# Shaping a nanobody for a large polyvalent protein-associated domain

The target is a large polyvalent protein-associated domain-containing protein from the Terrabacteria group.

Target sequence: MLTNEIVLKVFSDYLNRDTDFEVVLTSRGYTVMGFDNHRQDWNTVDYCPTPEALRDSLLNAYESFRELEITGGDRDLTEKEEAQIIEEQNALTALCEKEAAKCSS

Starting nanobody, numbered sequentially rather than by an antibody scheme: QVQLVETGGGLVQPGGSLRLSCAASGFNVGFNRIGWARQVPGKGLEWVSRISVYGIIRYQDSVKGRFTISRDNAKSTVYLQMNSLKPEDTAVYYCAKKTVIDNLIQYLWGQGTQVTVSS

The predicted pose of the binder on its target:
Amino acid sequence: MLTNEIVLKVFSDYLNRDTDFEVVLTSRGYTVMGFDNHRQDWNTVDYCPTPEALRDSLLNAYESFRELEITGGDRDLTEKEEAQIIEEQNALTALCEKEAAKCSS
Amino acid sequence: QVQLVETGGGLVQPGGSLRLSCAASGFNVGFNRIGWARQVPGKGLEWVSRISVYGIIRYQDSVKGRFTISRDNAKSTVYLQMNSLKPEDTAVYYCAKKTVIDNLIQYLWGQGTQVTVSS
Repeated sequence: MLTNEIVLKVFSDYLNRDTDFEVVLTSRGYTVMGFDNHRQDWNTVDYCPTPEALRDSLLNAYESFRELEITGGDRDLTEKEEAQIIEEQNALTALCEKEAAKCSS
Repeated sequence: QVQLVETGGGLVQPGGSLRLSCAASGFNVGFNRIGWARQVPGKGLEWVSRISVYGIIRYQDSVKGRFTISRDNAKSTVYLQMNSLKPEDTAVYYCAKKTVIDNLIQYLWGQGTQVTVSS
């Protein structure tokens, strides 16, 4: 069964690299917060009431982080680069499934 | 349920304007990369504009300066304002996001809205 702890473990390397997203526990559950470097404030909040919602939120954040790493923010991704990010997202999703399956046995 | 529903298409003369709306439900529109794509007759599917989780906006070169993407998180809606429309903008317009479907990242599309630019 997928848990928040599994999701956080799977995404830990990404979270250590991306200083613009944080995961916090709030009164509304696990919450992903995005920092807007232009405005210099935390202006994006995503409440994640389930481990699947947390995984999906972090997949979205990961996508945007990788796009920025690859393009520098000054061009669009190529089709090959888009496919690469999808493969990376699929690998993270598969690792969540693999870890969740260990807890079921 | 996660859904995207496009509205606002129609028939318009060259030089005219339309505003497309993408009503989102079941997810946080502010925490997703959302894009507009179009199916141009005879040319296949092409990306038009995207807005990222970071708020970074991109446009295809052929629409830059004429189209504006925006997002209203309170209304859970993404807009595409299309000005100075040309016959080559005729297409079915879809809004789209990536999501996990059957444990794989796949695009979720709306039903599309037809834009026809002709005299």

All structures and binding effects here are inferred by computation, not observed.

## CDR2 and CDR3 against the helices

Q: What happens to binding when the nanobody carries Val53Ile/Thr99Gln/Asn103Asp/Ile105Leu?

A: It probably improves, and this variant becomes the working design. The binder's Gln99 reaches the target's Asp56 with a hydrogen bond that the shorter threonine lacks, while Ile53 keeps valine's contacts with target Phe21 and Asn60. The new bond may outweigh placing binder Asp103 beside the like-charged target Glu97, but no edit is tested alone.

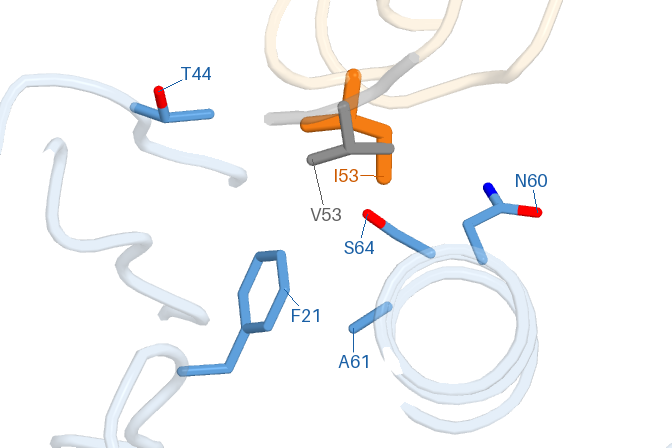
Val53Ile, with the old side chain gray, the new one orange, and target residues including Phe21 and Asn60 blue. Dashes in these pictures mark polar contacts in a single prediction; only those that persist from model to model count as bonds in the text.

Q: How is Ile53Val/Asp103Tyr/Leu105Ile expected to compare with the working design?

A: Binding is likely impaired, so the working design stands. The binder sheds its like-charge pairing with target Glu97 and regains contact with target Ile86. However, its unedited Gln99 loses the bond to target Asp56, which may cost more than those changes return.

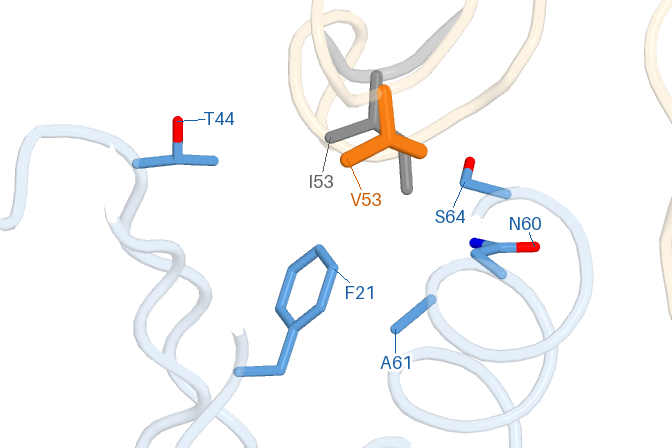
Ile53Val beside target Phe21, Asn60 and Ser64.

## CDR1 and the acidic surfaces

Q: In short, what should Asn28Arg/Asn32Leu/Arg58Gln/Leu104Gln do to binding?

A: It is expected to diminish binding greatly, and no reliable complex emerges. In the working design, Asn28 hydrogen-bonds to target Val45 and Asp46, Asn32 bonds to target Asn60, and Arg58 pairs with Asp76 in a target loop. Disturbing these polar contacts together is a plausible cause.

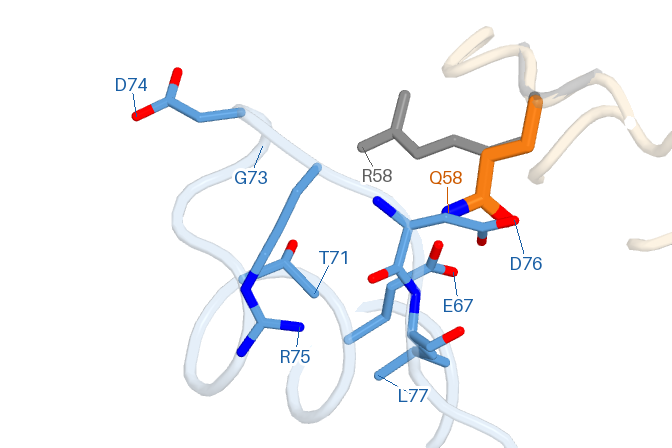
Arg58Gln, overlaid on the working design's pose, near target Gly73, Arg75 and Asp76.

Q: Is it true that Gly30Pro/Phe31Tyr/Arg33Lys would leave binding unaffected?

A: No, predicted binding drops sharply, and the nanobody's placement becomes uncertain. Its Phe31 normally nestles against target Phe21 and Val32. An added hydroxyl might fit poorly there, or proline might distort CDR1, and neither effect can be separated from that of shortening binder Arg33.

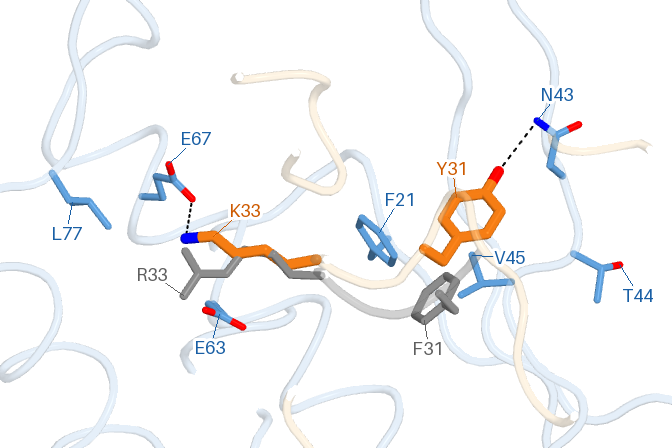
Phe31Tyr and Arg33Lys with target Phe21, Thr44, Glu63 and Glu67.

Q: Would Asn28Tyr/Asn32Leu/Val100Ile be worth keeping?

A: No, modelled binding declines steeply, leaving no trustworthy structure. Both hydrogen-bonding CDR1 asparagines are gone, and a leucine side chain cannot bond to target Asn60. That may matter more than enlarging binder Val100, which rests against target Arg55.

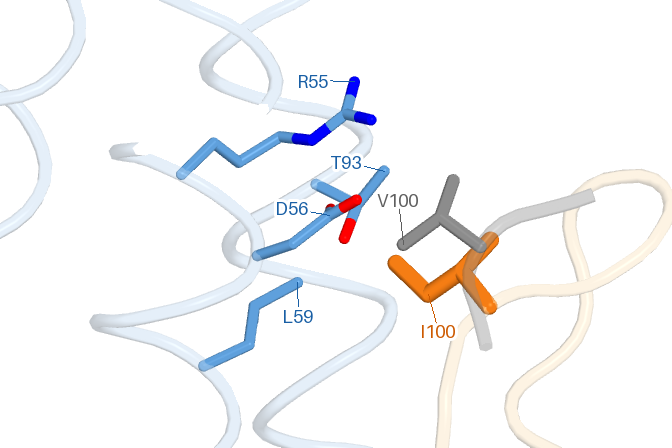
Val100Ile near target Arg55, Asp56 and Leu59.

Q: What becomes of binding with Arg33Asn/Ile53Val/Asp103Gly/Leu105Ile?

A: It probably deteriorates badly. Neutral asparagine cannot reproduce the salt bridges from binder Arg33 to target Glu63, Glu67 and Glu82, and glycine may loosen CDR3. Without a dependable model of the complex, the cause stays open.

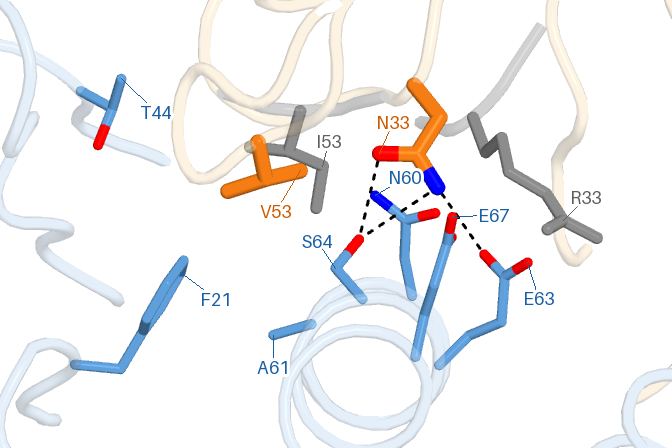
Arg33Asn and Ile53Val with target Phe21, Asn60, Glu63 and Glu67.

## CDR3 and the flanking contacts

Q: What is the expected outcome of Gln99Tyr/Asp103Phe/Leu104Tyr relative to the working design?

A: Binding is likely much impaired. The binder's Tyr99 only grazes target Asp56, where glutamine makes a hydrogen bond. Its Phe103 lies against target Glu97 and its Tyr104 hardly reaches target Asn90, so the rings seem to gain little on this polar surface.

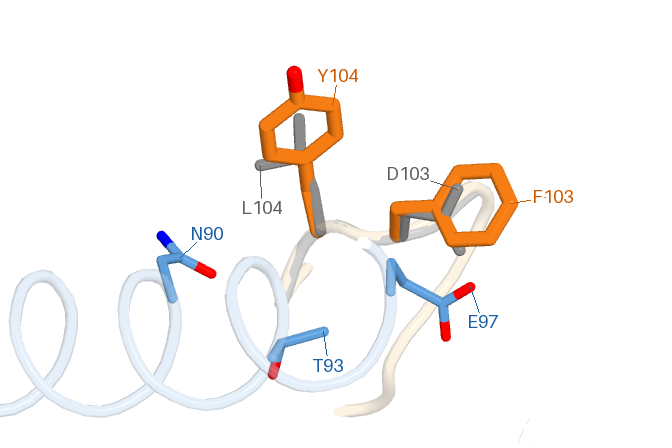
Asp103Phe and Leu104Tyr beside target Asn90, Thr93 and Glu97.

Q: Briefly, what effect is expected from Asn32His/Arg58Asp/Asp103Tyr?

A: It should diminish binding severely, and the model finds no convincing arrangement. An acid replaces the binder arginine that pairs with target Asp76, plausibly turning attraction into repulsion. The bond from binder Asn32 to target Asn60 is also at risk.

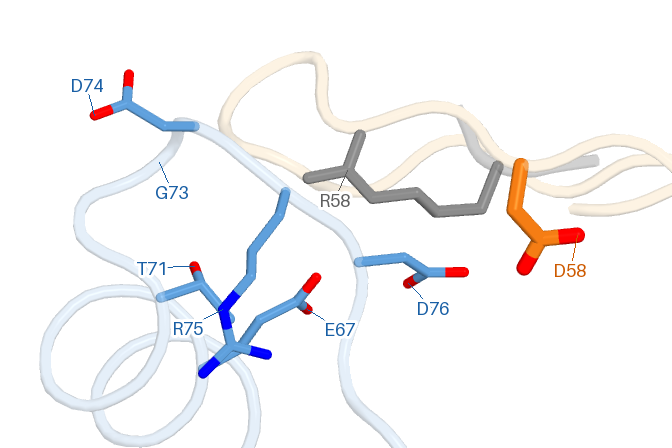
Arg58Asp near target Asp74, Arg75 and Asp76.

Q: Would binding be unchanged by Lys98Pro/Gln99Gly/Leu105Ile?

A: No, it is predicted to fall a long way. Proline gives up binder Lys98's salt bridges to target Glu63 and Glu82, and glycine gives up the bond to target Asp56. The disturbance appears to spread to CDR1, where Asn28 loses its bonds to target Val45 and Asp46.

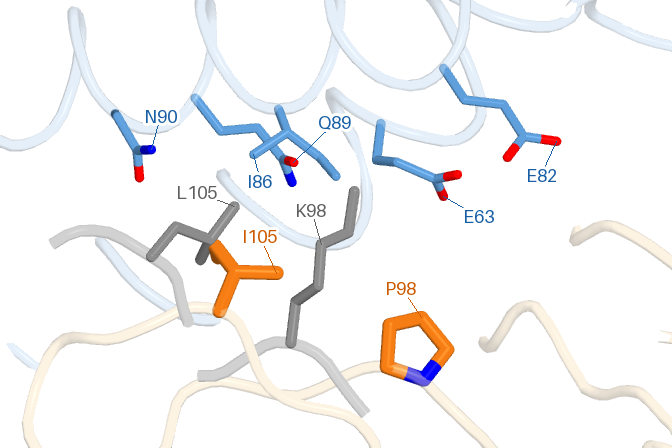
Leu105Ile and Lys98Pro with target Glu63, Glu82, Ile86 and Gln89.

## Around the target's Phe21 and beyond

Q: Is Gly30Arg/Phe31Leu/Asp103Asn/Leu105Tyr worth adopting?

A: No, computed binding declines heavily, with no well-defined complex. Leucine removes the binder ring that sits against target Phe21, while arginine adds bulk next door. Either could unsettle CDR1, though the CDR3 edits may contribute too.

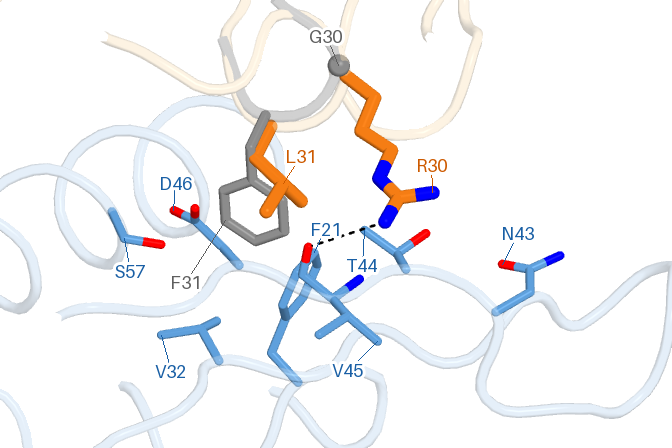
Phe31Leu and Gly30Arg among target Phe21, Val32, Thr44 and Asp46.

Q: What happens when the binder carries Phe31Ser/Val100Trp/Asp103Ser?

A: Binding probably deteriorates greatly, and the binder cannot be placed reliably. Serine is presumably too small to fill phenylalanine's space by target Phe21, and tryptophan may crowd target Arg55.

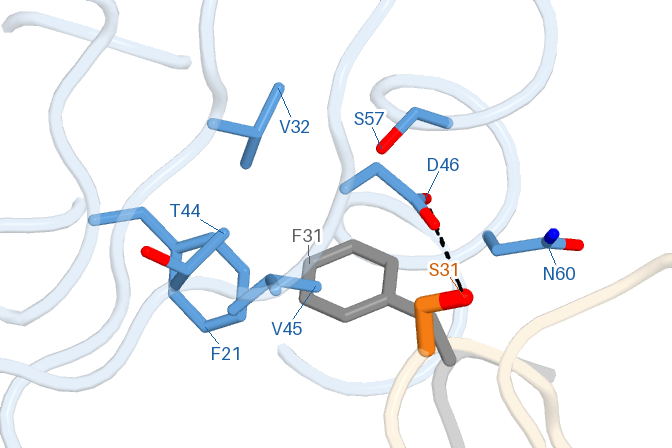
Phe31Ser with target Phe21, Val32, Thr44 and Asn60.

Q: How should Tyr54Arg/Val100Asp/Asp103Arg fare against the working design?

A: Binding is likely impaired, despite new salt bridges from binder Arg54 to target Asp18 and Asp20, and from binder Arg103 to target Glu97. The binder's Asp100 now sits near the like-charged target Asp56, which loses its bond to binder Gln99. One misplaced acid may outweigh the attractive pairings.

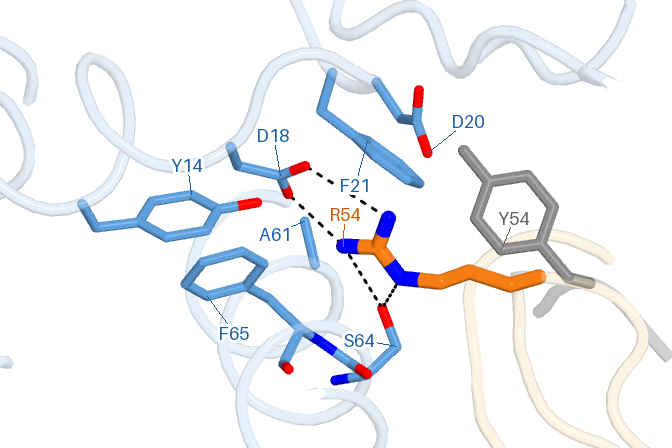
Tyr54Arg near target Asp18, Asp20, Phe21 and Ser64.

Q: What is expected of Arg33Leu/Ile53Val/Gln99Gly?

A: Binding is expected to diminish sharply, with no credible pose to inspect. Leucine would put a hydrophobic group among the target's Glu63, Glu67 and Glu82, and glycine removes the side chain that bonds to target Asp56. Both are possible causes.

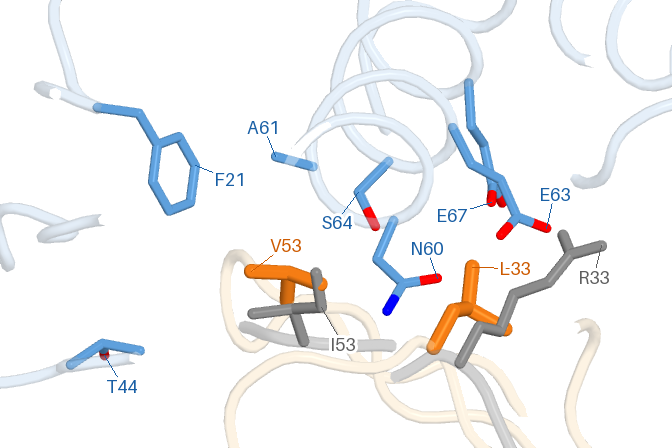
Ile53Val and Arg33Leu beside target Phe21, Asn60, Glu63 and Glu67.

Q: Does Asn28Leu/Arg58His/Leu104Met/Leu105Phe leave binding as it is?

A: No, predicted binding drops steeply, and the geometry is unresolved. Leucine cannot make binder Asn28's hydrogen bonds to the target strand. Histidine, shorter and mostly neutral, is probably a poor substitute for arginine beside target Asp76.

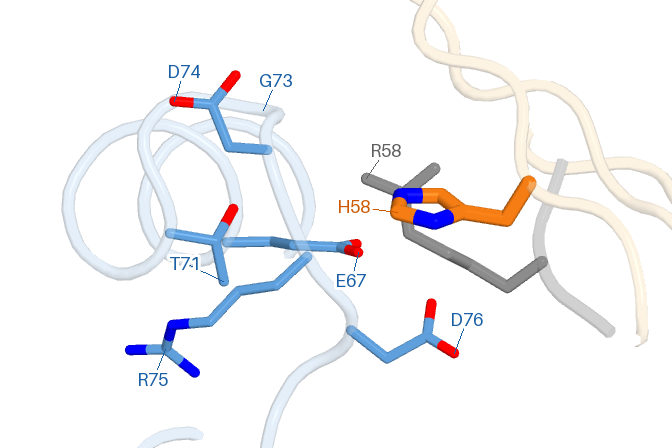
Arg58His near target Gly73, Arg75 and Asp76.

Q: If Arg33Ser/Tyr54Arg/Gly55Asn were adopted, would it be worth keeping?

A: Yes, predicted binding improves, and this becomes the working design. Where tyrosine simply leans on target Phe21, binder Arg54 also forms salt bridges with target Asp18 and Asp20 and a hydrogen bond with target Ser64. The binder's Asn55 makes no lasting contact, and its Ser33 only brushes target Glu63. The salt bridges of binder Arg33 are therefore dispensable in this combination, perhaps because the new ones compensate.

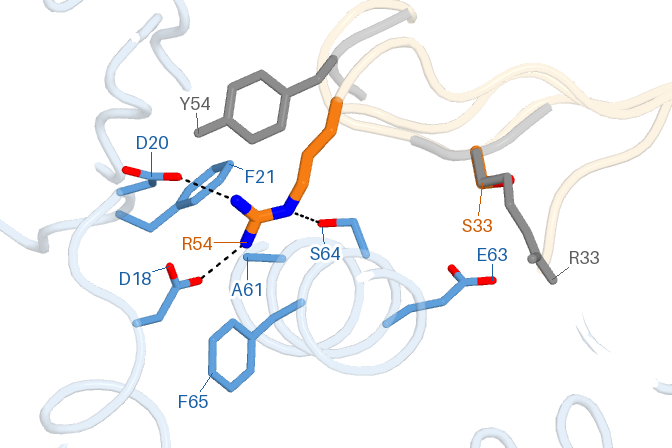
Tyr54Arg and Arg33Ser with target Asp18, Asp20, Glu63 and Ser64.

Q: How does binding respond to Phe31His/Arg54Lys/Leu105Ile?

A: It probably improves, and these edits join the working design. The binder's His31 keeps a ring against target Phe21 and adds a hydrogen bond to the backbone of target Ser57. Its Lys54 touches less than arginine but retains the salt bridge to target Asp20, while its Ile105 adds packing against target Ile86 and Asn90. Together these gains seem to offset losses that include binder Asn28's bond to target Asp46.

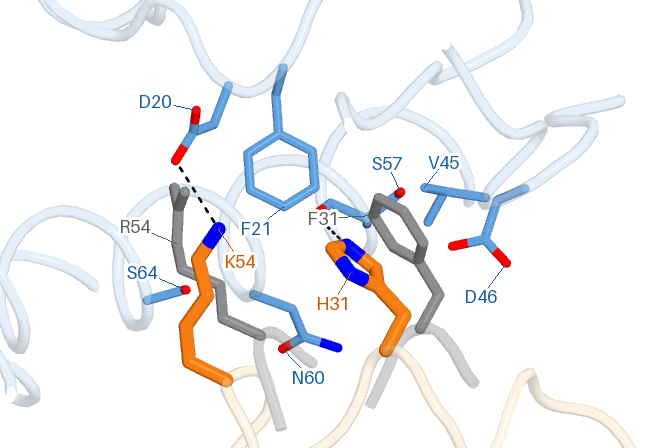
Phe31His and Arg54Lys among target Asp20, Phe21, Ser57 and Ser64.

## The polar contacts of CDR1 and CDR2

Q: Relative to this working design, what outcome is expected for Asn28Arg/Ser52Glu/Ile56Leu?

A: Binding is likely far weaker, and no dependable complex is found. The binder's Ser52 lies near target Glu67, so glutamate there may be repelled. The variant also replaces the asparagine bonded to target Val45 and reshapes the side chain resting on target Gly73.

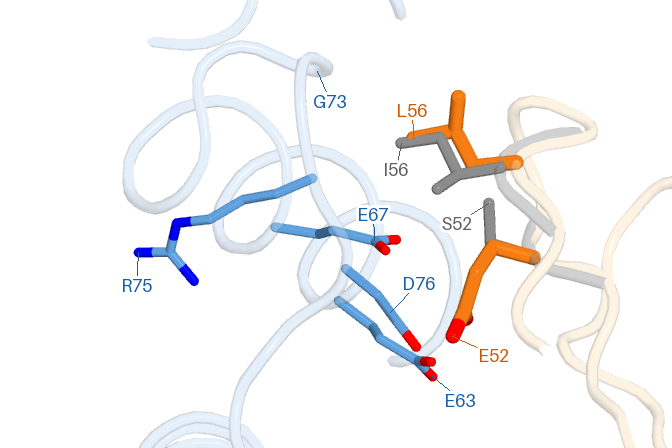
Ile56Leu and Ser52Glu, overlaid on the working design's pose, near target Glu63, Glu67 and Gly73.

Q: What is the short forecast for Asn32Arg/Ser52Asn/Ile53Gln/Arg58Glu?

A: It is expected to diminish binding greatly, so the working design stands. The pose is too uncertain to interpret, but the binder's Glu58 would face the like-charged target Asp76, and the replaced Asn32 and Ile53 both contact target Asn60.

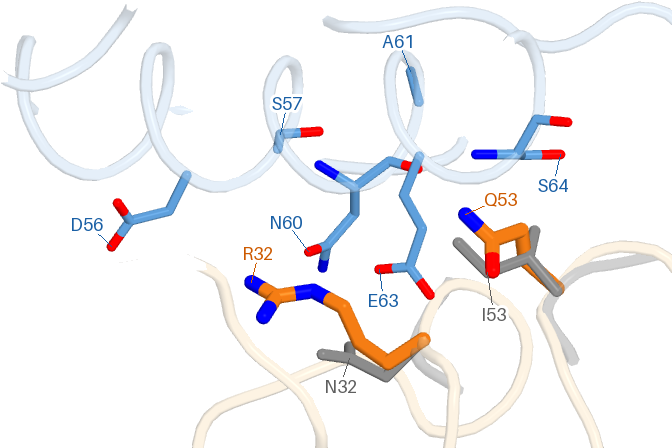
Ile53Gln and Asn32Arg, overlaid on the working design's pose, near target Asp56, Asn60 and Ser64.

## The whole interface

The best design carries Phe31His/Arg33Ser/Val53Ile/Tyr54Lys/Gly55Asn/Thr99Gln/Asn103Asp. It is predicted to bind far better than the starting nanobody, through a confidently modelled interface.

Final sequence: QVQLVETGGGLVQPGGSLRLSCAASGFNVGHNSIGWARQVPGKGLEWVSRISIKNIIRYQDSVKGRFTISRDNAKSTVYLQMNSLKPEDTAVYYCAKKQVIDDLIQYLWGQGTQVTVSS

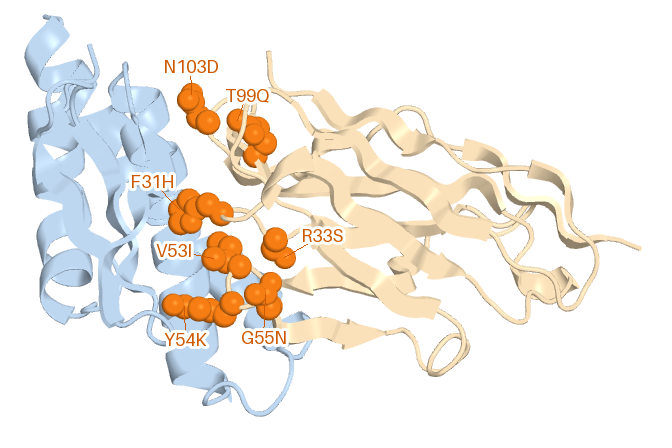
The final complex, with the target pale blue, the binder pale orange and side chains that differ from the start as orange spheres.

The predictions favor well-placed positive charges against this acidic target: binder Lys54 at target Asp20, binder Arg50 and Arg58 at target Asp76, and binder Lys98 at target Glu63. Not every charge is needed, since binder position 33 can be serine.

In CDR1, they favor a compact ring at position 31 against target Phe21, with histidine also offering a hydrogen bond. They also favor asparagines at binder positions 28 and 32, bonding to the target's Val45 backbone and to its Asn60. Along the target helices, the preferred design places aliphatic side chains at binder positions 53, 100, 104 and 105, and its Tyr107 bonds to target Glu82. Binder Gln99 is retained, although its bond to target Asp56 is not among the final contacts.

The predictions disfavor acids at binder positions 52, 58 and 100, replacing the CDR1 asparagines or Lys98, and adding aromatic bulk to CDR3. Because every variant combines several edits, each of these preferences remains an inference.